# A minibinder against a Burkholderiaceae AMP-binding enzyme

Target, an AMP-binding enzyme from Burkholderiaceae (possibly a single domain of it): MIKASGYRISPFEVEEACCRHPAVEAAGVIGVVDAERGSRVKAYIVLAGGFNANAETADSIRQFVRDAHSQFGYPKVIEFLDELPSSQSGKVDRKALRERRPVTEF

Starting design, a helical minibinder of 78 residues: ESPREFIERLLRMIMRRMEAQIRRGEADPRVFRRSRRKLEFYLEWGREKGIDMREWERMVEDILERYKRALRRKGYNY

Predicted structure:
């Protein structure tokens, strides 16, 4: 569970919500501490074909999750990847995601 | 942007992608299943918001059938 702004947020549920957006092929969600000492939801997104890894696409995904899932449990931070790290079971390896250094965040 | 406009934009985005794949001979069963799930979600979401989705339902039915035909042309059982 991710604790953000006093709410308990399921990474799995946020991942599922992201994957309902047209641009999203796959999603991995973690909690991160930002420079303002808050805990925030971060989504790593693999884009479906035909979409660009830019601020406009990130904003669309963010707004979709906010509107379709939760006004509190939506990704404040988005980073695009070519692929997600997978565990031996084929699930998203969130530990690997937590250990990554940010590259380009939206 | 209103909820109606947002939902309609999402529907158009995924239908346009599917259309392009049909034209390019790039139909794929995994994309079909994911796209169908997304389209069905958007239709239901629109109905829950009180939007008349009947025209969109017809358009979604059409693109899904056309996509299935494209899959069958590639040898898949659909």
């Amino acid at each position: 569970m991710i604790k953000a702004s006093g709410y308990r947020i399921s990474p799995f549920e946020v991942e599922e919500a992201c994957c309902r957006h047209p641009a999203v092929e796959a999603a991995g969600v973690i909690g991160v501490v930002d420079a303002e000492r808050g805990s925030r939801v971060k989504a790593y997104i693999v884009l479906a074909g035909g979409f660009n890894a830019n601020a406009e696409t990130a904003d669309s995904i963010r707004q979709f999750v906010r509107d379709a899932h939760s006004q509190f449990g939506y990704p404040k931070v988005i980073e695009f990847l070519d692929e997600l790290p997978s565990s031996q079971s084929g699930k998203v390896d969130r530990k690997a995601l937590r250990e990554r250094r940010p590259v380009t965040e939206f | 942007e209103s909820p109606r406009e947002f939902i309609e934009r999402l529907l158009r985005m995924i239908m346009r992608r599917m259309e392009a794949q049909i034209r390019r001979g790039e139909a794929d069963p995994r994309v079909f299943r994911r796209s169908r799930r997304k389209l069905e979600f958007y239709l239901e979401w629109g109905r829950e918001k009180g939007i008349d989705m009947r025209e969109w339902e017809r358009m979604v039915e059409d693109i899904l059938e056309r996509y299935k035909r494209a899959l069958r042309r590639k040898g898949y059982n659909y």

The site on the target comprises Cys19, Arg20, Ser60, Gln63, Phe64, Asp67 and Ala68 in helices, Glu25 in a strand, and His21, Pro22, Val24, Gly49 and Phe51 in loops. All structures and binding effects here are computed, and none is measured.

Each round is compared with the reference, meaning the best design up to that point. The first reference is the starting design, which has no reliable placement on the target.

## Round 1: Met13 to Glu

The Glu13 form of the binder is predicted to grip the target less tightly. The replacement puts a negative charge in place of a flexible hydrophobic side chain in helix 1. Neither version settles into a dependable pose, so contacts cannot explain the loss. Met13 stays.

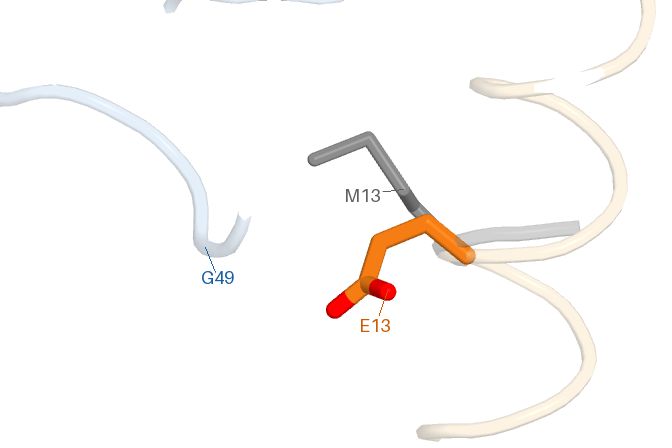
Met13 to Glu near target Gly49, with the old binder laid onto the new pose, the old side chain in gray, the new one in orange and the target in blue. In every panel, a dashed line is a polar contact in that particular model; the text goes by what most predictions agree on, which may be fewer bonds.

## Round 2: Arg17 to Ala and Lys74 to Arg

These replacements leave the binder's modelled hold tighter than that of the reference. The complex now has a defined pose, although neither Ala17 in helix 1 nor Arg74 in helix 3 touches the target consistently. Removing a long, charged side chain may let helix 1 approach more closely, but the two effects cannot be separated. Both replacements go into the new reference.

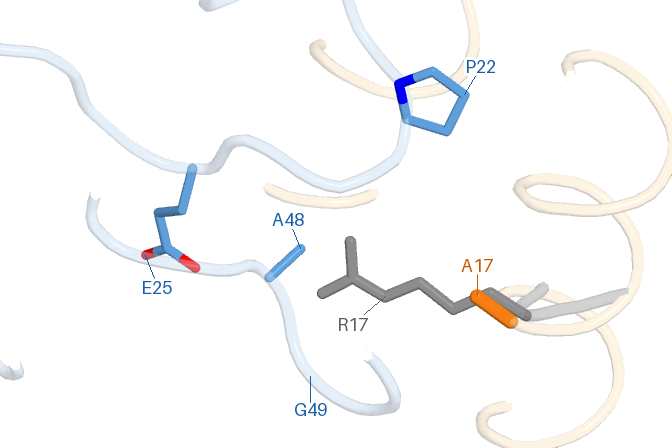
Arg17 to Ala, with target Pro22, Glu25, Ala48 and Gly49.

## Round 3: Met13 to Val

Predicted binding after Met13 to Val: reduced, tentatively. In the reference, binder Met13 lies against target Pro22 and Phe51, whereas the valine variant has no reliable placement. Valine is also hydrophobic, but it is shorter and branches next to the backbone, so it may reach those rings poorly and suit the helix less well. The reference keeps Met13.

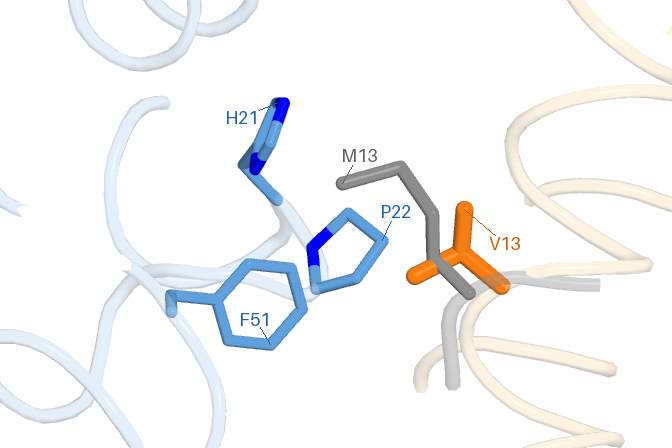
Met13 to Val, with target His21, Pro22 and Phe51.

## Round 4: Arg34 to His and Trp45 to Asn

If we introduce these two helix 2 replacements, we can expect much looser binding. Beforehand, binder Arg34 only grazes target Glu25, while binder Trp45 rests on target Phe64, Asp67 and Ala68. Afterwards the pose is uncertain. Exchanging a broad indole ring for a small polar amide looks the likelier cause, though this pair does not isolate it. Neither replacement is kept.

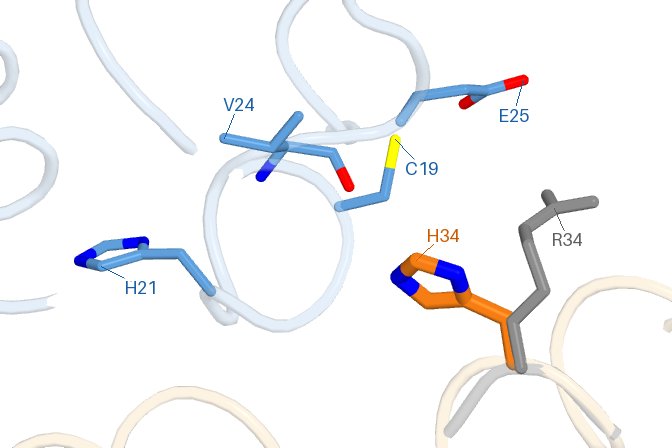
Arg34 to His, with the variant laid onto the earlier design's pose beside target Cys19, His21, Val24 and Glu25.

## Round 5: Ile14 to Leu

With the reference as the baseline, Ile14 to Leu greatly raises predicted affinity. This helix 1 residue sits against target Pro22 both before and after, so its contact partner alone does not explain the gain. Leucine has the same size as isoleucine but branches farther from the backbone, which may fit the proline ring better and generally favors a helix. Leu14 joins Ala17 and Arg74 in the reference.

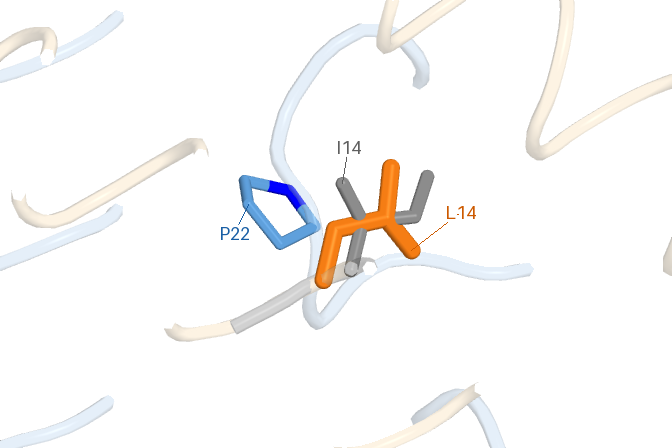
Ile14 to Leu, with target Pro22.

## Round 6: Phe6 to Ser and Leu14 to Trp

The binder carrying Ser6 and Trp14 is computed to grip the target far less tightly. In the reference, binder Phe6 meets target Gln63 and Phe64, and binder Leu14 meets target Pro22. With both helix 1 positions changed, no trustworthy pose emerges. Tryptophan may be too bulky for the space beside the proline, while serine gives up an aromatic contact, and either could contribute. The reference stands.

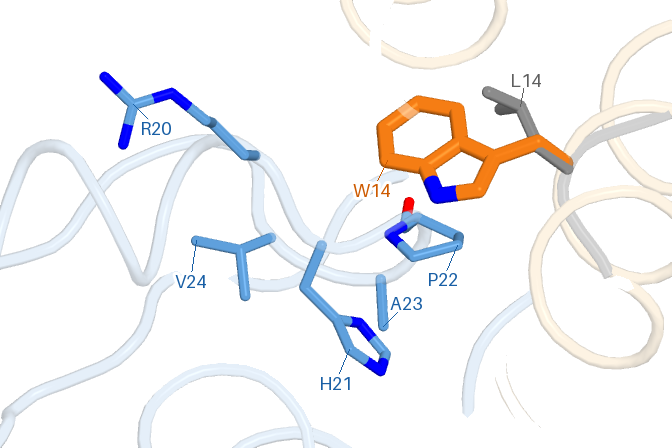
Leu14 to Trp, with the variant laid onto the earlier design's pose beside target Arg20, His21, Pro22, Ala23 and Val24.

## Round 7: Tyr42 to Leu and Trp45 to His

This pair leaves the predicted hold looser than that of the reference. Binder Tyr42, in helix 2, hydrogen-bonds to the backbone of target Arg20 and nestles against Arg20, Pro22 and Phe64. Leu42 has no hydroxyl for that bond and only brushes Pro22 and Phe64. Binder His45 retains target Ala68 but lets go of Phe64 and Asp67.

Elsewhere, binder Leu10 gains contact with target His21, and binder Lys38 gains a hydrogen bond to the backbone of target Pro22. These apparently do not make up for the smaller side chains, and both replacements are dropped.

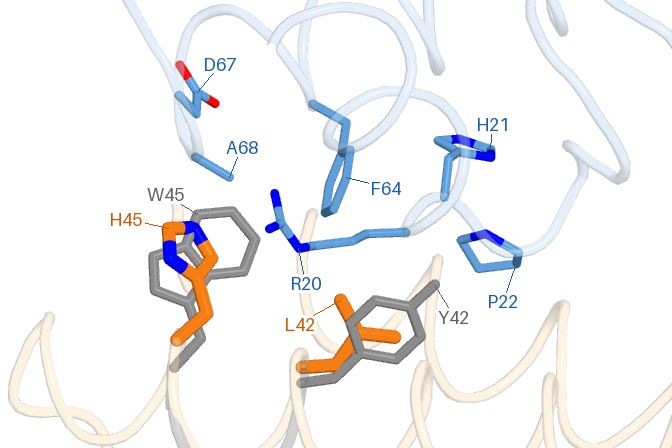
Tyr42 to Leu and Trp45 to His, with target Arg20, His21, Pro22, Phe64, Asp67 and Ala68.

## Round 8: Trp45 to Ile

The Ile45 variant shows sharply reduced binding in the prediction. Where tryptophan covers target Phe64, Asp67 and Ala68, isoleucine makes no lasting contact, and binder Phe41 also loses touch with Ala68. The loss comes despite a new salt bridge from binder Arg34 to target Glu25 and a hydrogen bond from binder Lys38 to the target Pro22 backbone. Hydrophobic character alone seems insufficient without the reach and flat face of the indole. Trp45 stays.

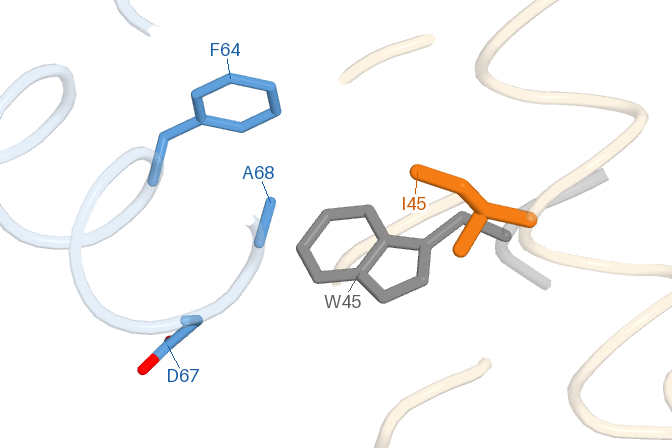
Trp45 to Ile, with target Phe64, Asp67 and Ala68.

## Round 9: Arg37 to Glu

Computed binding after Arg37 to Glu: about unchanged, tentatively. Neither side chain at this helix 2 position engages the target persistently, which probably explains why even a charge reversal is tolerated. The reference keeps Arg37.

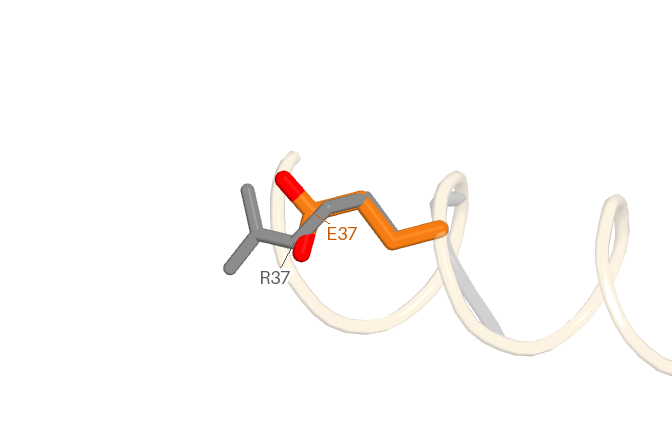
Arg37 to Glu, with no target residue close enough to be drawn.

## Round 10: Trp45 to His

If we introduce His45 on its own, the prediction is much looser binding. Histidine reaches target Ala68 but gives up Phe64 and Asp67, while binder Lys38 again bonds to the target Pro22 backbone. A small, more polar aromatic ring appears unable to cover the patch that tryptophan spans. The contacts do not explain why the penalty is milder alongside Leu42 in round 7. Trp45 is retained.

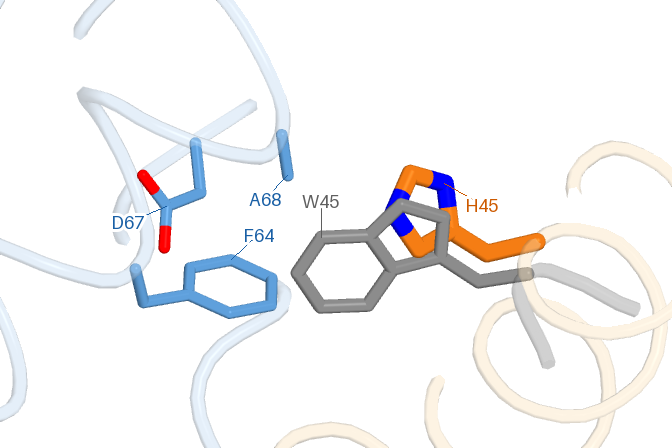
Trp45 to His, with target Phe64, Asp67 and Ala68.

## Round 11: Glu65 to Arg and Ala70 to Gly

Against the reference, these replacements keep predicted affinity near baseline. Both lie in helix 3 of the binder, with no sustained target contact before or after. The bond from binder Lys38 to the target Pro22 backbone appears here too, without evident benefit. Neither replacement is carried forward.

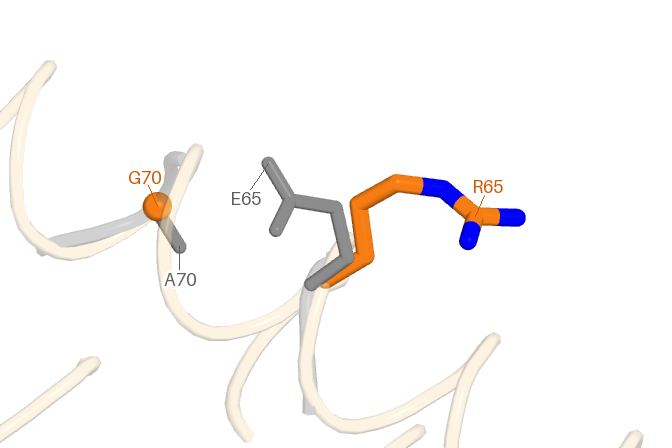
Glu65 to Arg and Ala70 to Gly, with no target residue near enough to show.

## Round 12: Phe6 to Gly

The Gly6 form of the binder is predicted to grip the target about as tightly as the reference. Removing the ring ends its contacts with target Gln63 and Phe64, and binder Lys38 picks up the target Pro22 backbone. The Phe6 contacts therefore seem dispensable, or at least readily offset. This points suspicion toward Trp14 in round 6, although Ser6 is not tested alone. Phe6 remains in the reference.

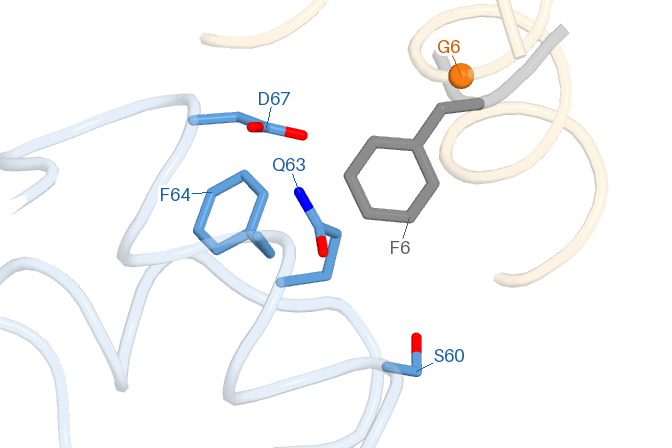
Phe6 to Gly, with target Ser60, Gln63, Phe64 and Asp67.

## Round 13: Met13 to Glu and Arg30 to His

Together these replacements leave the modelled hold much as it was. Binder Glu13 keeps target Phe51 but loses Pro22, and position 30 in helix 2 has no regular target partner in either form. Binder Ala17 loses its contact with Phe51, while binder Leu10 gains target His21 and binder Lys38 bonds to the Pro22 backbone.

Glutamate's unbranched stem may partly stand in for methionine in a way that valine cannot. Yet Glu13 is unfavorable in round 1, so its effect probably depends on the surrounding sequence, whether the improved reference or the accompanying His30. Neither replacement is adopted.

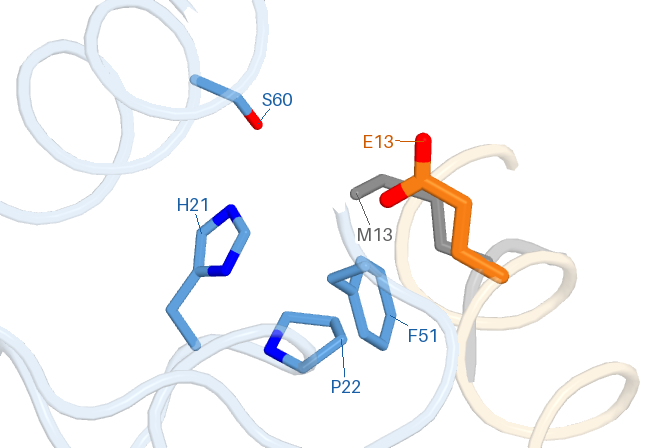
Met13 to Glu, with target His21, Pro22, Phe51 and Ser60.

## Round 14: Phe41 to Ile

Predicted binding after Phe41 to Ile: greatly reduced. Binder Phe41, in helix 2, lies against target Arg20, Phe64 and Ala68, whereas isoleucine only skims Arg20. Other binder residues lose target partners too: Phe6 loses Gln63, Tyr42 loses Phe64 and Trp45 loses Asp67, although Lys38 gains the bond to the Pro22 backbone. The phenyl ring appears both to fill its own space and to help seat its neighbors. Phe41 stays.

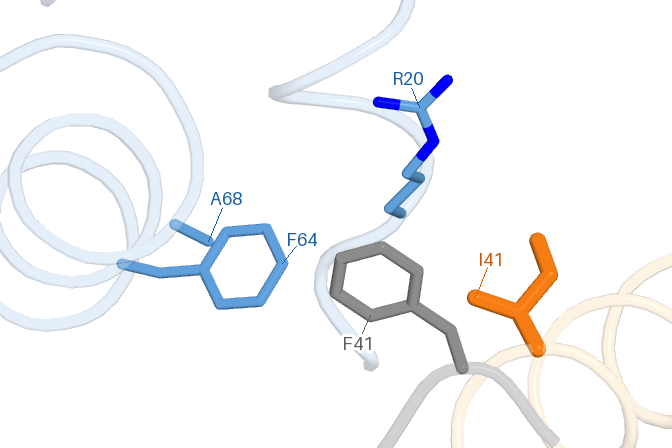
Phe41 to Ile, with target Arg20, Phe64 and Ala68.

## Round 15: Phe6 to Tyr and Phe41 to Asp

If we introduce Tyr6 and Asp41, we can expect far looser binding. Binder Tyr6 trades packing against target Gln63 and Phe64 for a hydrogen bond to the Phe64 backbone. Binder Asp41 forms a salt bridge with target Arg20 in place of the ring's contacts with Arg20, Phe64 and Ala68. Binder Tyr42 also stops resting against Arg20, and binder Trp45 loses target Asp67.

The new polar bonds may not repay the lost packing and the cost of shedding water. Round 14 makes position 41 the stronger suspect, but a share for Tyr6 cannot be excluded. Both replacements are discarded.

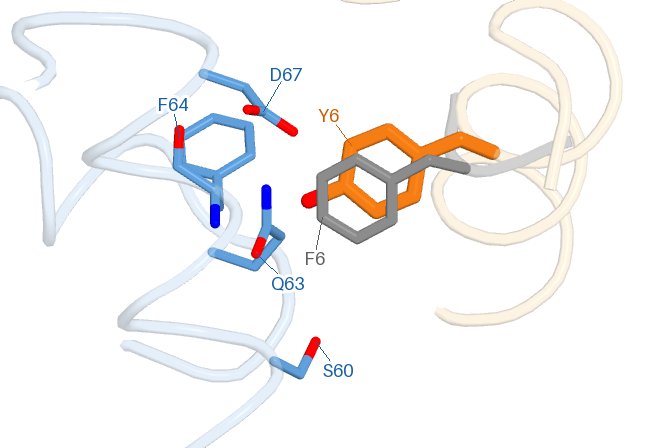
Phe6 to Tyr, with target Ser60, Gln63, Phe64 and Asp67.

## Round 16: Arg23 to Glu and Arg34 to Lys

This variant shows essentially unchanged binding in the computation. Binder position 23, in helix 1, has no stable target contact with either side chain. Binder Lys34 turns arginine's glancing contact with target Glu25 into a salt bridge. Such a bridge may be worth little at the edge of an interface, where water competes for both charges. The reference is unchanged.

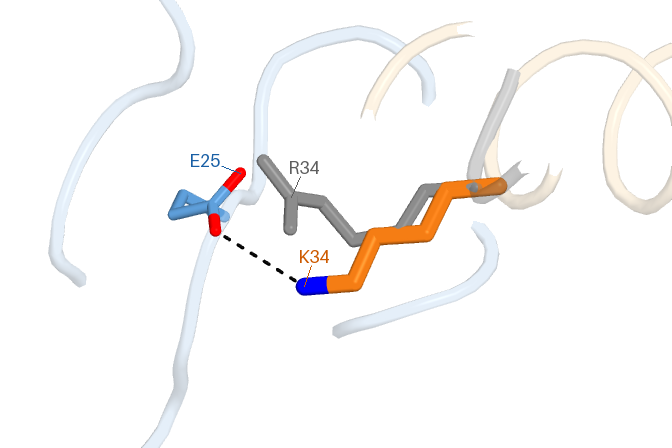
Arg34 to Lys, with target Glu25.

## Round 17: Phe6 to Leu and Leu14 to Phe

With the reference as the baseline, this exchange steeply lowers predicted affinity. The reference sets binder Phe6 against target Gln63 and Phe64 and binder Leu14 against target Pro22, but the variant cannot be placed with any certainty. Since position 6 tolerates glycine, crowding by a ring at position 14 is a plausible cause, as in round 6, though neither round isolates it. Neither replacement is kept.

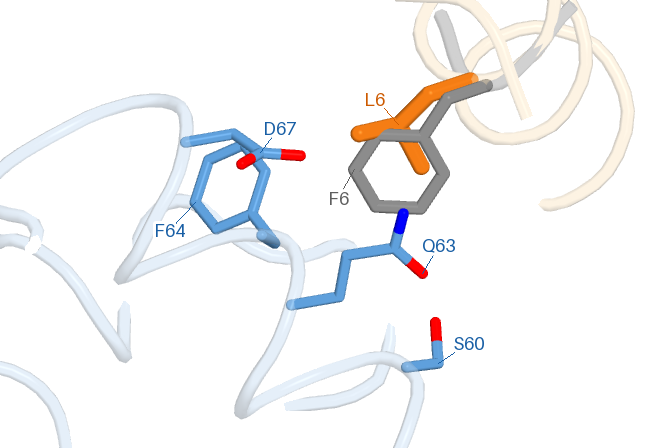
Phe6 to Leu, with target Ser60, Gln63, Phe64 and Asp67.

## The final design: Ile14 to Leu, Arg17 to Ala and Lys74 to Arg

The best design overall is the reference established in round 5: ESPREFIERLLRMLMRAMEAQIRRGEADPRVFRRSRRKLEFYLEWGREKGIDMREWERMVEDILERYKRALRRRGYNY

It is predicted to bind far better than the starting design, and its interface is modelled with confidence. Helices 1 and 2 supply the contacts.

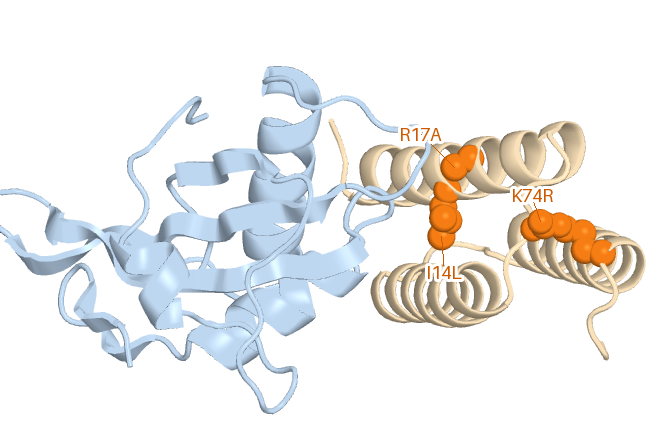
The whole final complex, with the target in pale blue, the binder in pale orange and the side chains that differ from the start as orange spheres.

## What this target wants from a binder

The predictions favor large aromatic side chains on binder helix 2, gathered around target Phe64. Binder Phe41 also covers target Arg20 and Ala68, and binder Trp45 extends over target Asp67 and Ala68. These have the clearest support from single replacements. Binder Tyr42 adds packing and a hydrogen bond to the target Arg20 backbone, though it is only changed in a pair. Binder Lys38, never replaced, lies along target Arg20 and His21 and bonds to the backbones of His21 and Val24.

On helix 1, the predictions favor modestly sized nonpolar side chains facing target Pro22 and Phe51. Leucine at binder position 14 is strongly preferred to isoleucine, and methionine at 13 is preferred to valine, with glutamate tolerated in one setting. Binder Ala17 rests against Phe51 in the final complex, but its benefit is not separated from that of binder Arg74. Binder Leu10, also never replaced, bridges target Pro22 and Phe64.

The predictions argue against smaller or more polar side chains at binder positions 41 and 45 and, less certainly, against bulky rings at 14. They show little response to removing the Phe6 ring or to the charge changes tried away from the interface. An added salt bridge or backbone hydrogen bond never rescues a variant that loses Phe41 or Trp45, so they favor preserving that aromatic packing first.